# A minibinder for a HicB-like antitoxin

The target was the HicB-like antitoxin of toxin-antitoxin system domain-containing protein from unclassified Candidatus Omnitrophota.

Target sequence: MKPKNAWYTSGMEHATVTANIPVIFMKEGDIFVCTSPALDLVSHGDSFEDAYKSFKTTLHLFVAEVTRMGTWDKVLSDCGWKKAHKKFSPPEIIGEDIQSIEIPVSV

Starting binder sequence: LIRQISREAYELIKAAETGDEEKIEIARKFFEDAIEKYKDENLQVFLKAKVQYKIFEELVKKL

Folding the sequences together gives this model.
């Protein structure tokens, strides 16, 4: 993926910043779902591996398109990233929990 | 919105994977409509629809 979607961080100063985003895996019936709430990106597959591979492809293409359009500030702001001194901080997952709900059933 | 559209995109791409021309055209129509509808309405959905359309186009090229 080197030339199209990679920014090298070889210790040289450059105009990019690395950001880490959380990735969550779920199932919707027999379909695997891979998502990142930091970018509202969602991909699906018929296996864990397929969904994750699809997510990586989607992420790569998304990064390339946002870069090409020059829309990073709005995209990240819309996703809840915070900007200070020209750097964006991603939202972080700080925990998980389980809650129970009751869902009405129609006859 | 994004989850629903992403699920529909996945289902349509899987259907088009069979090479059935009718299913390919249904999928193409879906992506073209989504891109046009959200172009000025929702940047996030617009971008994600474009990405899914590119994935779809690459699939069709290999059929």
């Amino acid at each position: 993926m080197k030339p199209k979607n990679a920014w090298y961080t070889s210790g040289m100063e450059h105009a990019t910043v690395t950001a880490n985003i959380p990735v969550i895996f779920m199932k919707e019936g027999d379909i695997f779902v891979c998502t990142s709430p930091a970018l509202d990106l969602v991909s699906h597959g018929d296996s864990f591996e397929d969904a994750y591979k699809s997510f990586k492809t989607t992420l790569h293409l998304f990064v390339a398109e946002v870069t090409r359009m020059g829309t990073w500030d709005k995209v990240l702001s819309d996703c809840g990233w915070k900007k200070a001194h020209k750097k964006f901080s991603p939202p972080e997952i700080i925990g998980e929990d389980i809650q129970s709900i009751e869902i009405p059933v129609s006859v | 919105l994004i989850r629903q559209i992403s699920r529909e995109a996945y289902e349509l791409i899987k259907a088009a994977e069979t090479g059935d021309e009718e299913k390919i055209e249904i999928a193409r129509k879906f992506f073209e409509d989504a891109i046009e509808k959200y172009k000025d309405e929702n940047l996030q959905v617009f971008l994600k629809a474009k990405v899914q359309y590119k994935i779809f186009e690459e699939l069709v090229k290999k059929l």

Every structure and every effect on binding here is a computed prediction, presumably a sensible guess, but never a measurement.

## Where binder helices 1 and 3 meet the target

The binder swap V51->I was predicted to impair binding relative to the starting design. V51, on helix 3, sat against T58, L61 and F62 of a target helix. Isoleucine reached the same residues, but nearby, binder F46 lost touch with target M69, and binder L47 with target F62. The extra carbon may have crowded an already filled site and lifted its neighbours away. The starting design remained the current lead.

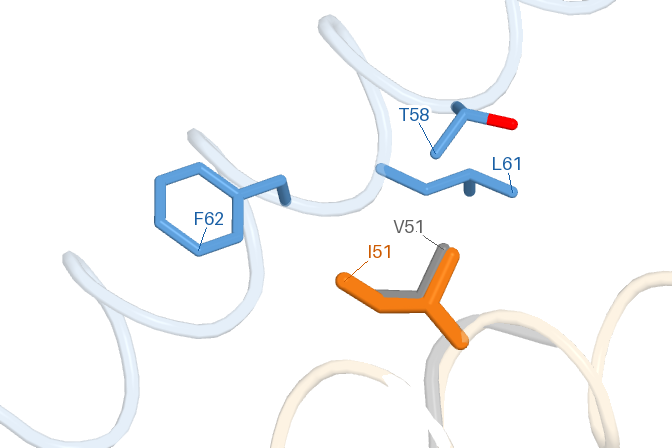
V51->I beside target T58, L61 and F62, with the old side chain in gray, the new one in orange and target residues in blue. Each close-up shows one of several predicted models, with close polar atoms joined by dashes; some don't hold up in repeat predictions, and the text doesn't count them.

With R3->K + R7->N + K48->R + K50->G, predicted affinity fell. K3 and R48 preserved the contacts of the residues they replaced. On helix 1, N7 gave up arginine's salt bridge to target E28 and its contact with I31, forming a hydrogen bond to target H44 instead. On helix 3, G50 lost the salt bridge to target E65. The missing charge pairs, and glycine's tendency to weaken helices, were plausible causes, although no swap was tested alone.

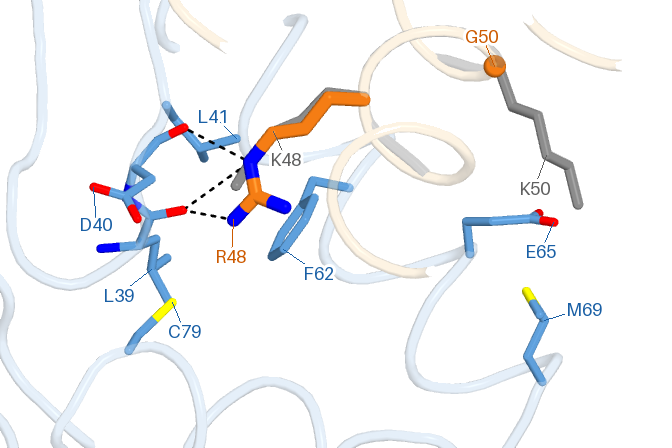
K48->R + K50->G near target L39, D40, L41, F62 and E65.

The mutant I2->H + R3->F + S6->I + K48->Y was predicted to destabilize the complex severely. In the current lead, these positions held the target's strands: I2 touched D40, R3 paired with E28, S6 hydrogen-bonded to H44 and the V42 backbone, and K48 to the L39 and D40 backbone. The mutant could not be placed reliably, so its contacts were unknown. Replacing so many polar groups with bulky side chains may have undone that grip.

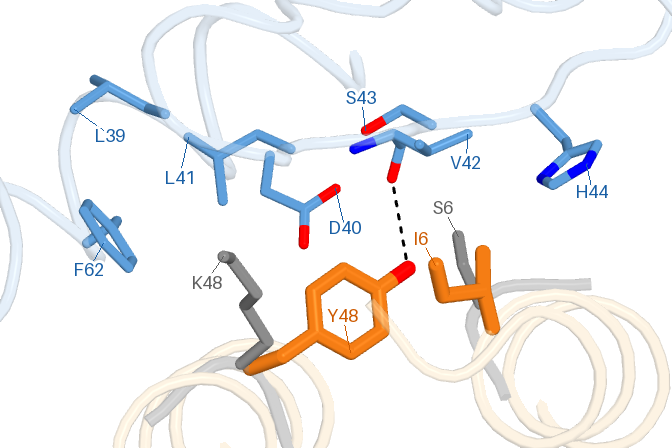
K48->Y + S6->I with target residues L39 through H44 and F62.

Predicted affinity fell with L43->E. On helix 3, L43 had rested against target T71, K74 and V75. Glutamate formed a salt bridge with K74, but left T71 and V75 and came near the like charge of target D78. Binder F46 also lost target M69. The new charge pair apparently did not repay the lost packing and added repulsion.

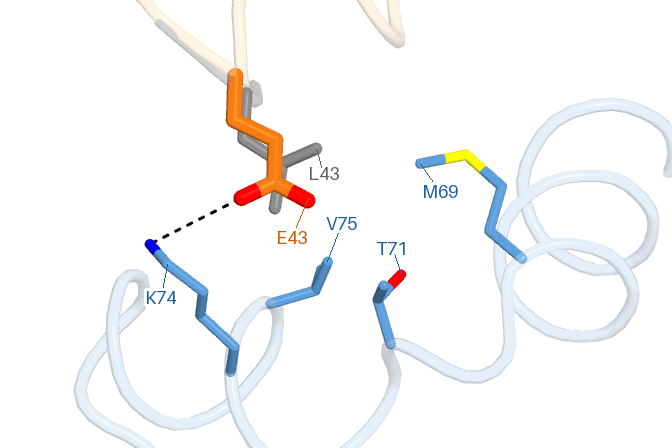
L43->E beside target M69, T71, K74 and V75.

At the same position, L43->W was predicted to impair binding greatly. Leucine's fit against target T71, K74 and V75 gave way to a complex too uncertain to interpret. Taken with the glutamate mutant, this suggested that the patch preferred a nonpolar side chain of moderate size.

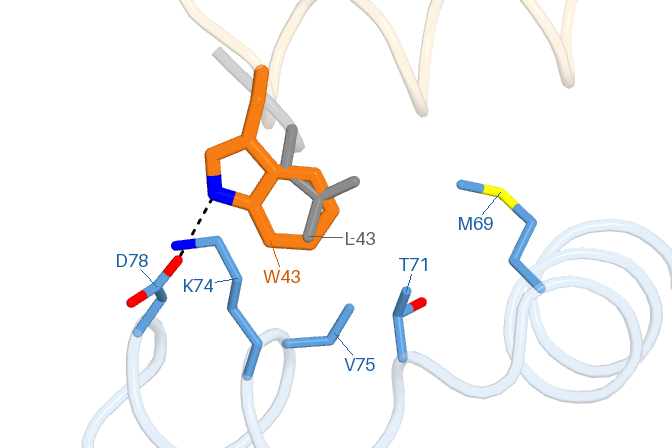
L43->W with target T71, K74, V75 and D78.

For I2->Y + Y10->F + K48->Y + K50->R, predicted affinity fell sharply. Y2 added a hydrogen bond to the target D40 backbone, F10 kept tyrosine's contacts with target I31, H44 and G45, and R50 kept the salt bridge to target E65 but no longer lay against it. Y48 abandoned target L39, D40 and F62, settling on L41 and V42 and bonding to the V42 backbone. Binder Q44 moved its hydrogen bond from the backbone of target V75 to that of L39. These exchanges did not clearly explain so large a loss.

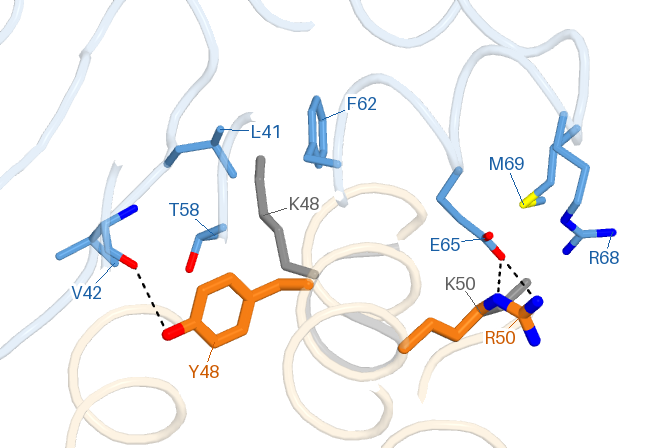
K48->Y + K50->R near target L41, V42, F62, E65 and R68.

## Helix 3 and the surface around target F62

The swap L47->I was predicted to improve binding. L47, on helix 3, occupied a hydrophobic patch formed by target F62, V66 and M69. Isoleucine retained those contacts and also reached target E65. Because the two side chains are isomers, the gain probably came from shape, with isoleucine's branch nearer the backbone fitting this surface more closely. This mutant became the current lead.

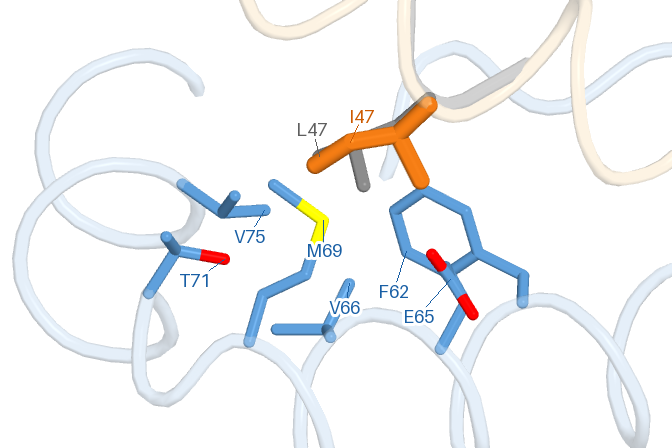
L47->I among target F62, E65, V66 and M69.

Built on that lead, R3->W + Q44->V + I47->W + K48->W was predicted to destabilize the complex greatly. It removed R3's salt bridge to target E28, the side chains that bonded to the target backbone at V75, L39 and D40, and the newly fitted I47. No dependable arrangement emerged. Adjacent tryptophans may have been too bulky, but the effects could not be separated.

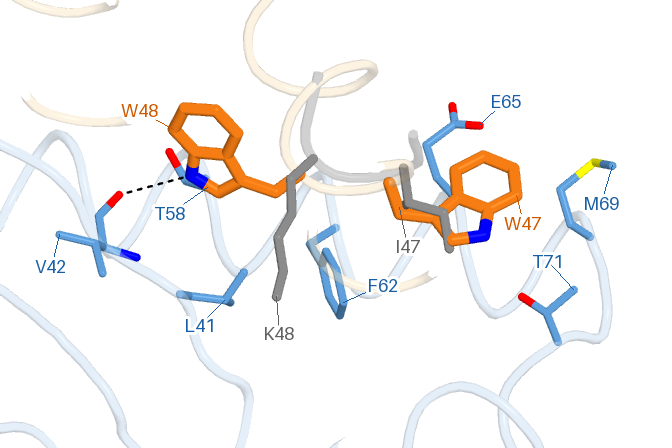
I47->W + K48->W near target L41, V42, F62, E65 and M69.

I13->L left predicted affinity essentially unchanged. Neither side chain at this helix 1 position made lasting contact with the target, which probably explained the indifference. The current lead kept I13.

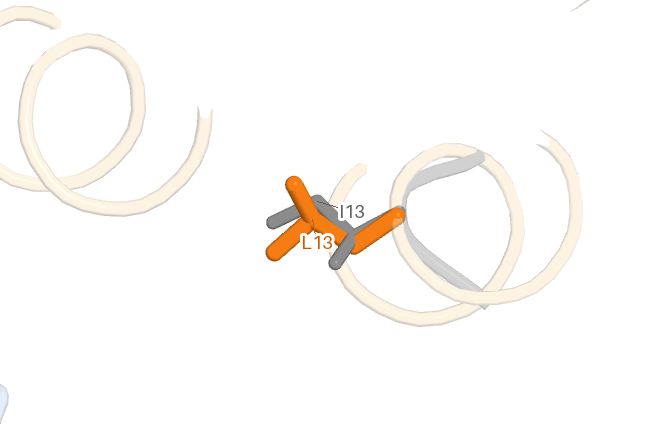
I13->L, with no target residue near enough to be drawn.

With Q52->D, predicted affinity fell steeply. Q52, on helix 3, only grazed target T58, and the mutant's placement was uncertain, so contacts offered little explanation. Aspartate favors helices less than glutamine does, and its charge may have been costly to shield from water near the interface.

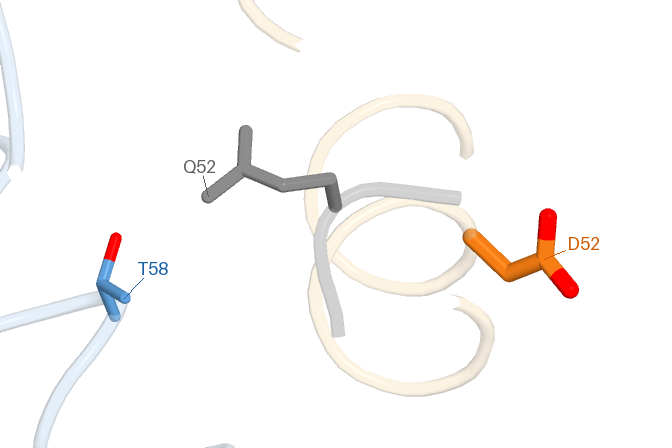
Q52->D beside target T58, with the mutant laid onto the earlier design's pose.

The swap I47->E was predicted to impair binding severely. Glutamate made a hydrogen bond to target T71 but surrendered isoleucine's contacts with target F62, E65, V66 and M69, while binder F46 also slipped off M69. A carboxylate was probably a poor match for a largely nonpolar patch bordered by an acidic residue.

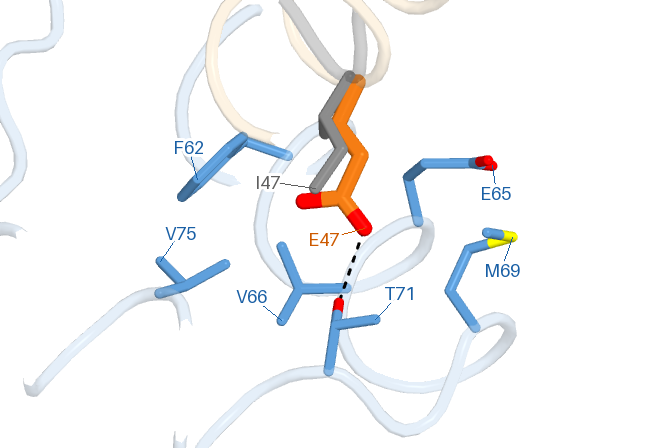
I47->E with target F62, E65, V66, M69 and T71.

Predicted affinity also fell a long way with I47->S, and the binder no longer had a well-defined position on the target. Serine, small and polar, presumably could not cover the surface of target F62, V66 and M69 as isoleucine had. Avoiding charge was evidently not enough here.

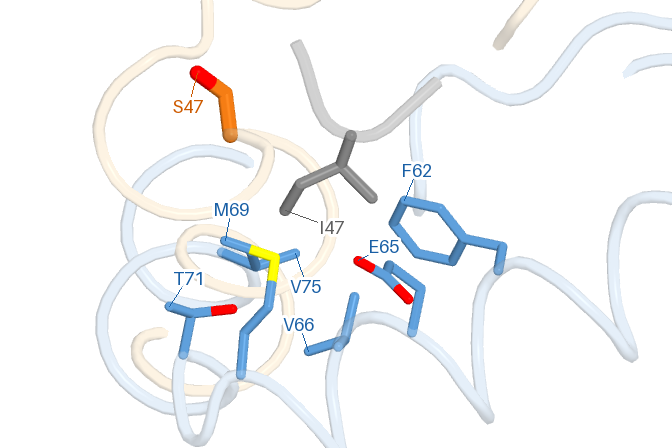
I47->S laid onto the earlier design's pose, near target F62, E65, V66 and M69.

The mutant S6->G + F46->Y + I47->T + K50->R was predicted to destabilize the complex. G6 lost serine's hydrogen bonds to target V42 and H44. T47 still met target F62 and E65 but fell short of V66 and M69. Y46 stayed against target M69, and R50 kept the salt bridge to E65, while binder K54 left target L61 to pair with E65 too. The losses at positions 6 and 47 were likely contributors, though neither was isolated.

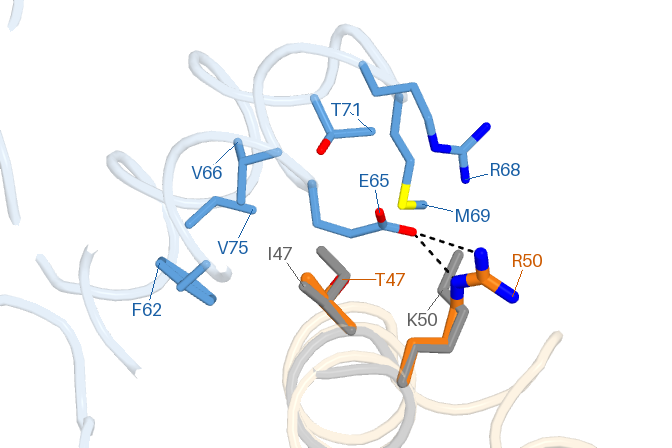
I47->T + K50->R near target F62, E65, V66, R68 and M69.

I55->Q brought a large fall in predicted affinity. Farther along helix 3, I55 had leaned on target L61. Glutamine kept that contact, touched target T57 and hydrogen-bonded to T58, so contacts alone did not account for the result. An amide gives up favorable interactions with water when it enters an interface, and it may have made a poorer cover for L61 than a hydrocarbon did.

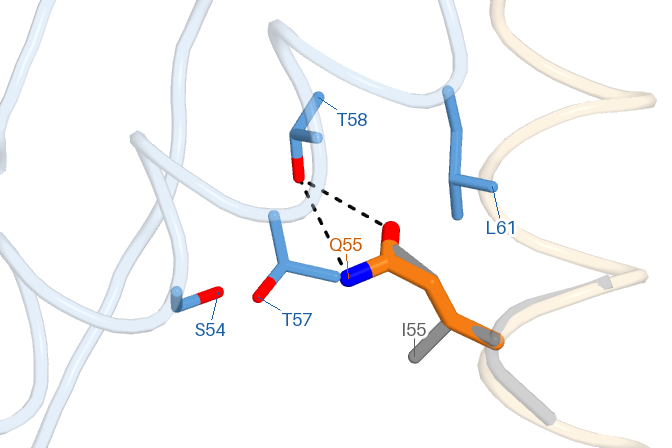
I55->Q beside target S54, T57, T58 and L61.

Together, S6->I + Q44->H + K48->R + V51->L were predicted to impair binding greatly. I6 touched target V42 without serine's hydrogen bonds, and H44 traded the bond to the target V75 backbone for one to D78. R48 still bonded to the target backbone but left L41 and F62. L51 shifted from target T58 toward E65, which binder I47 no longer reached. As with V51->I, a larger residue at 51 may have disturbed its neighbours, but any of the swaps could have contributed.

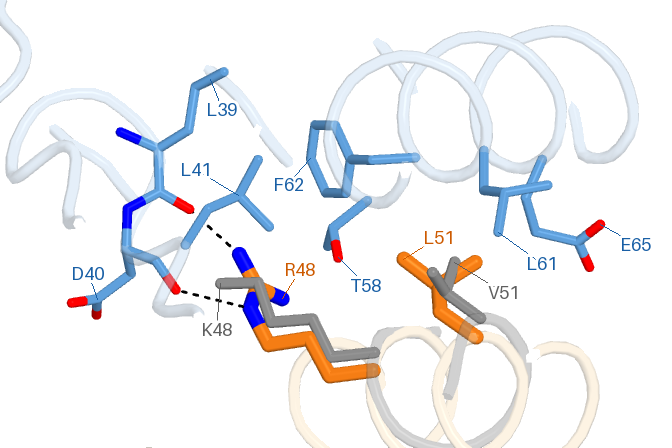
K48->R + V51->L with target L39, D40, L41, T58, L61, F62 and E65.

## The target's strands and their border with its helices

With E11->Y, predicted affinity rose. On helix 1, E11 had scarcely reached I31 on a target strand, whereas tyrosine lay against it. Binder I2 also gained contact with target V42. The aromatic ring probably gave I31 a better nonpolar partner than a carboxylate could. This mutant, carrying I47 and Y11, became the current lead.

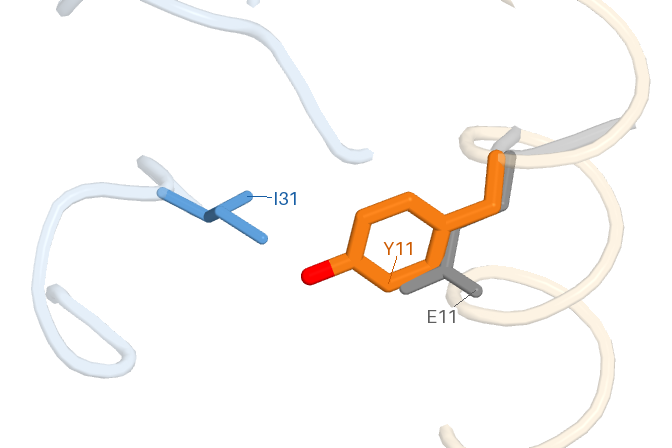
E11->Y beside target I31.

Q44->S was predicted to leave binding about the same. On helix 3, Q44 had touched target V75 and bonded to its backbone, while serine only brushed target L39 and F62. Binder I2 lost target V42, and binder F46 lost target M69. These interactions seemed dispensable in this setting, but the swap offered no gain, and the current lead kept Q44.

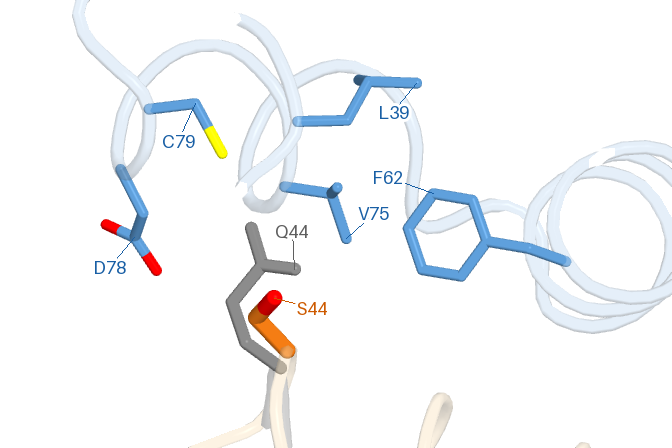
Q44->S near target L39, F62, V75, D78 and C79.

The mutant I2->Q + E8->K + I13->L + K48->F was predicted to stabilize the complex. Q2 exchanged contact with target V42 for a hydrogen bond to the D40 backbone, while positions 8 and 13 had no persistent target contact before or after. F48 gave up lysine's backbone bonds and its contact with target F62, nestling against target L41, V42 and T58. Binder Q44 moved its hydrogen bond from the target V75 backbone to that of L39 and met F62, while binder F46 lost target M69.

Phenylalanine may have filled a nonpolar gap between strand and helix as Q44 took over part of lysine's role. Yet a similar rearrangement had accompanied tyrosine at 48 in a mutant that fared far worse, so the hydroxyl or the companion swaps presumably mattered. No single swap could be credited, and all four were carried forward.

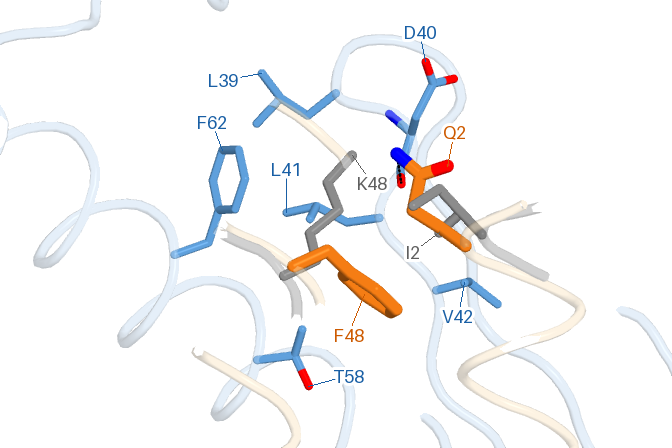
K48->F + I2->Q near target L39, D40, L41, V42, T58 and F62.

## The interface as a whole

The best design overall combined I2->Q + E8->K + E11->Y + I13->L + L47->I + K48->F. Its predicted affinity was far higher than the starting design's, and its interface was modelled with confidence.

Final binder sequence: LQRQISRKAYYLLKAAETGDEEKIEIARKFFEDAIEKYKDENLQVFIFAKVQYKIFEELVKKL

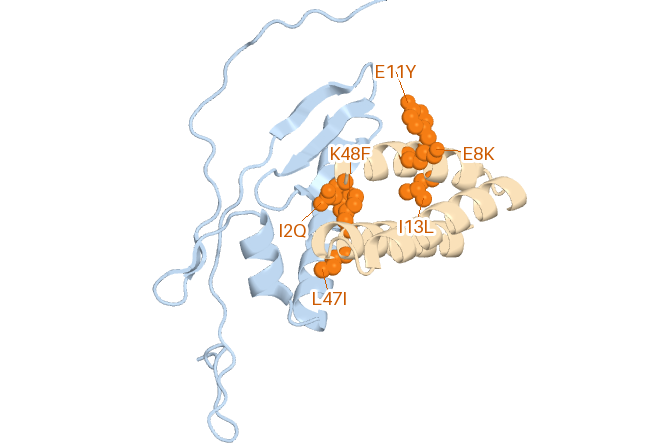
The whole final complex, with the target in pale blue, the binder in pale orange and side chains that differ from the start as orange spheres.

The predictions favored a closely fitted nonpolar face on binder helix 3: leucine at 43 against target T71, K74 and V75, isoleucine at 47 against F62, V66 and M69, valine at 51 against T58, L61 and F62, and isoleucine at 55 against L61. Phenylalanine at 48 extended this face to target L41 and V42, although it was favored only in combination. Position 44 tolerated a smaller polar residue.

On binder helix 1, the favored design offered the target's strands a mix of polar and aromatic groups. Q2 and S6 bonded to the target backbone, R3 and R7 paired with target E28, and Y10 and Y11 covered target I31. Further salt bridges joined binder K14 to target D46 and, on helix 3, K50 to target E65. Of these residues, only Y11 was supported by a single swap.

The predictions disfavored extra bulk at 43 and 51, acidic residues at 43, 47 and 52, and polar replacements at 47 and 55, as well as combinations that stripped the polar contacts of R3, S6 or R7. Where a nonpolar side chain already fitted this target, they favored keeping it over trading it for a new hydrogen bond or salt bridge.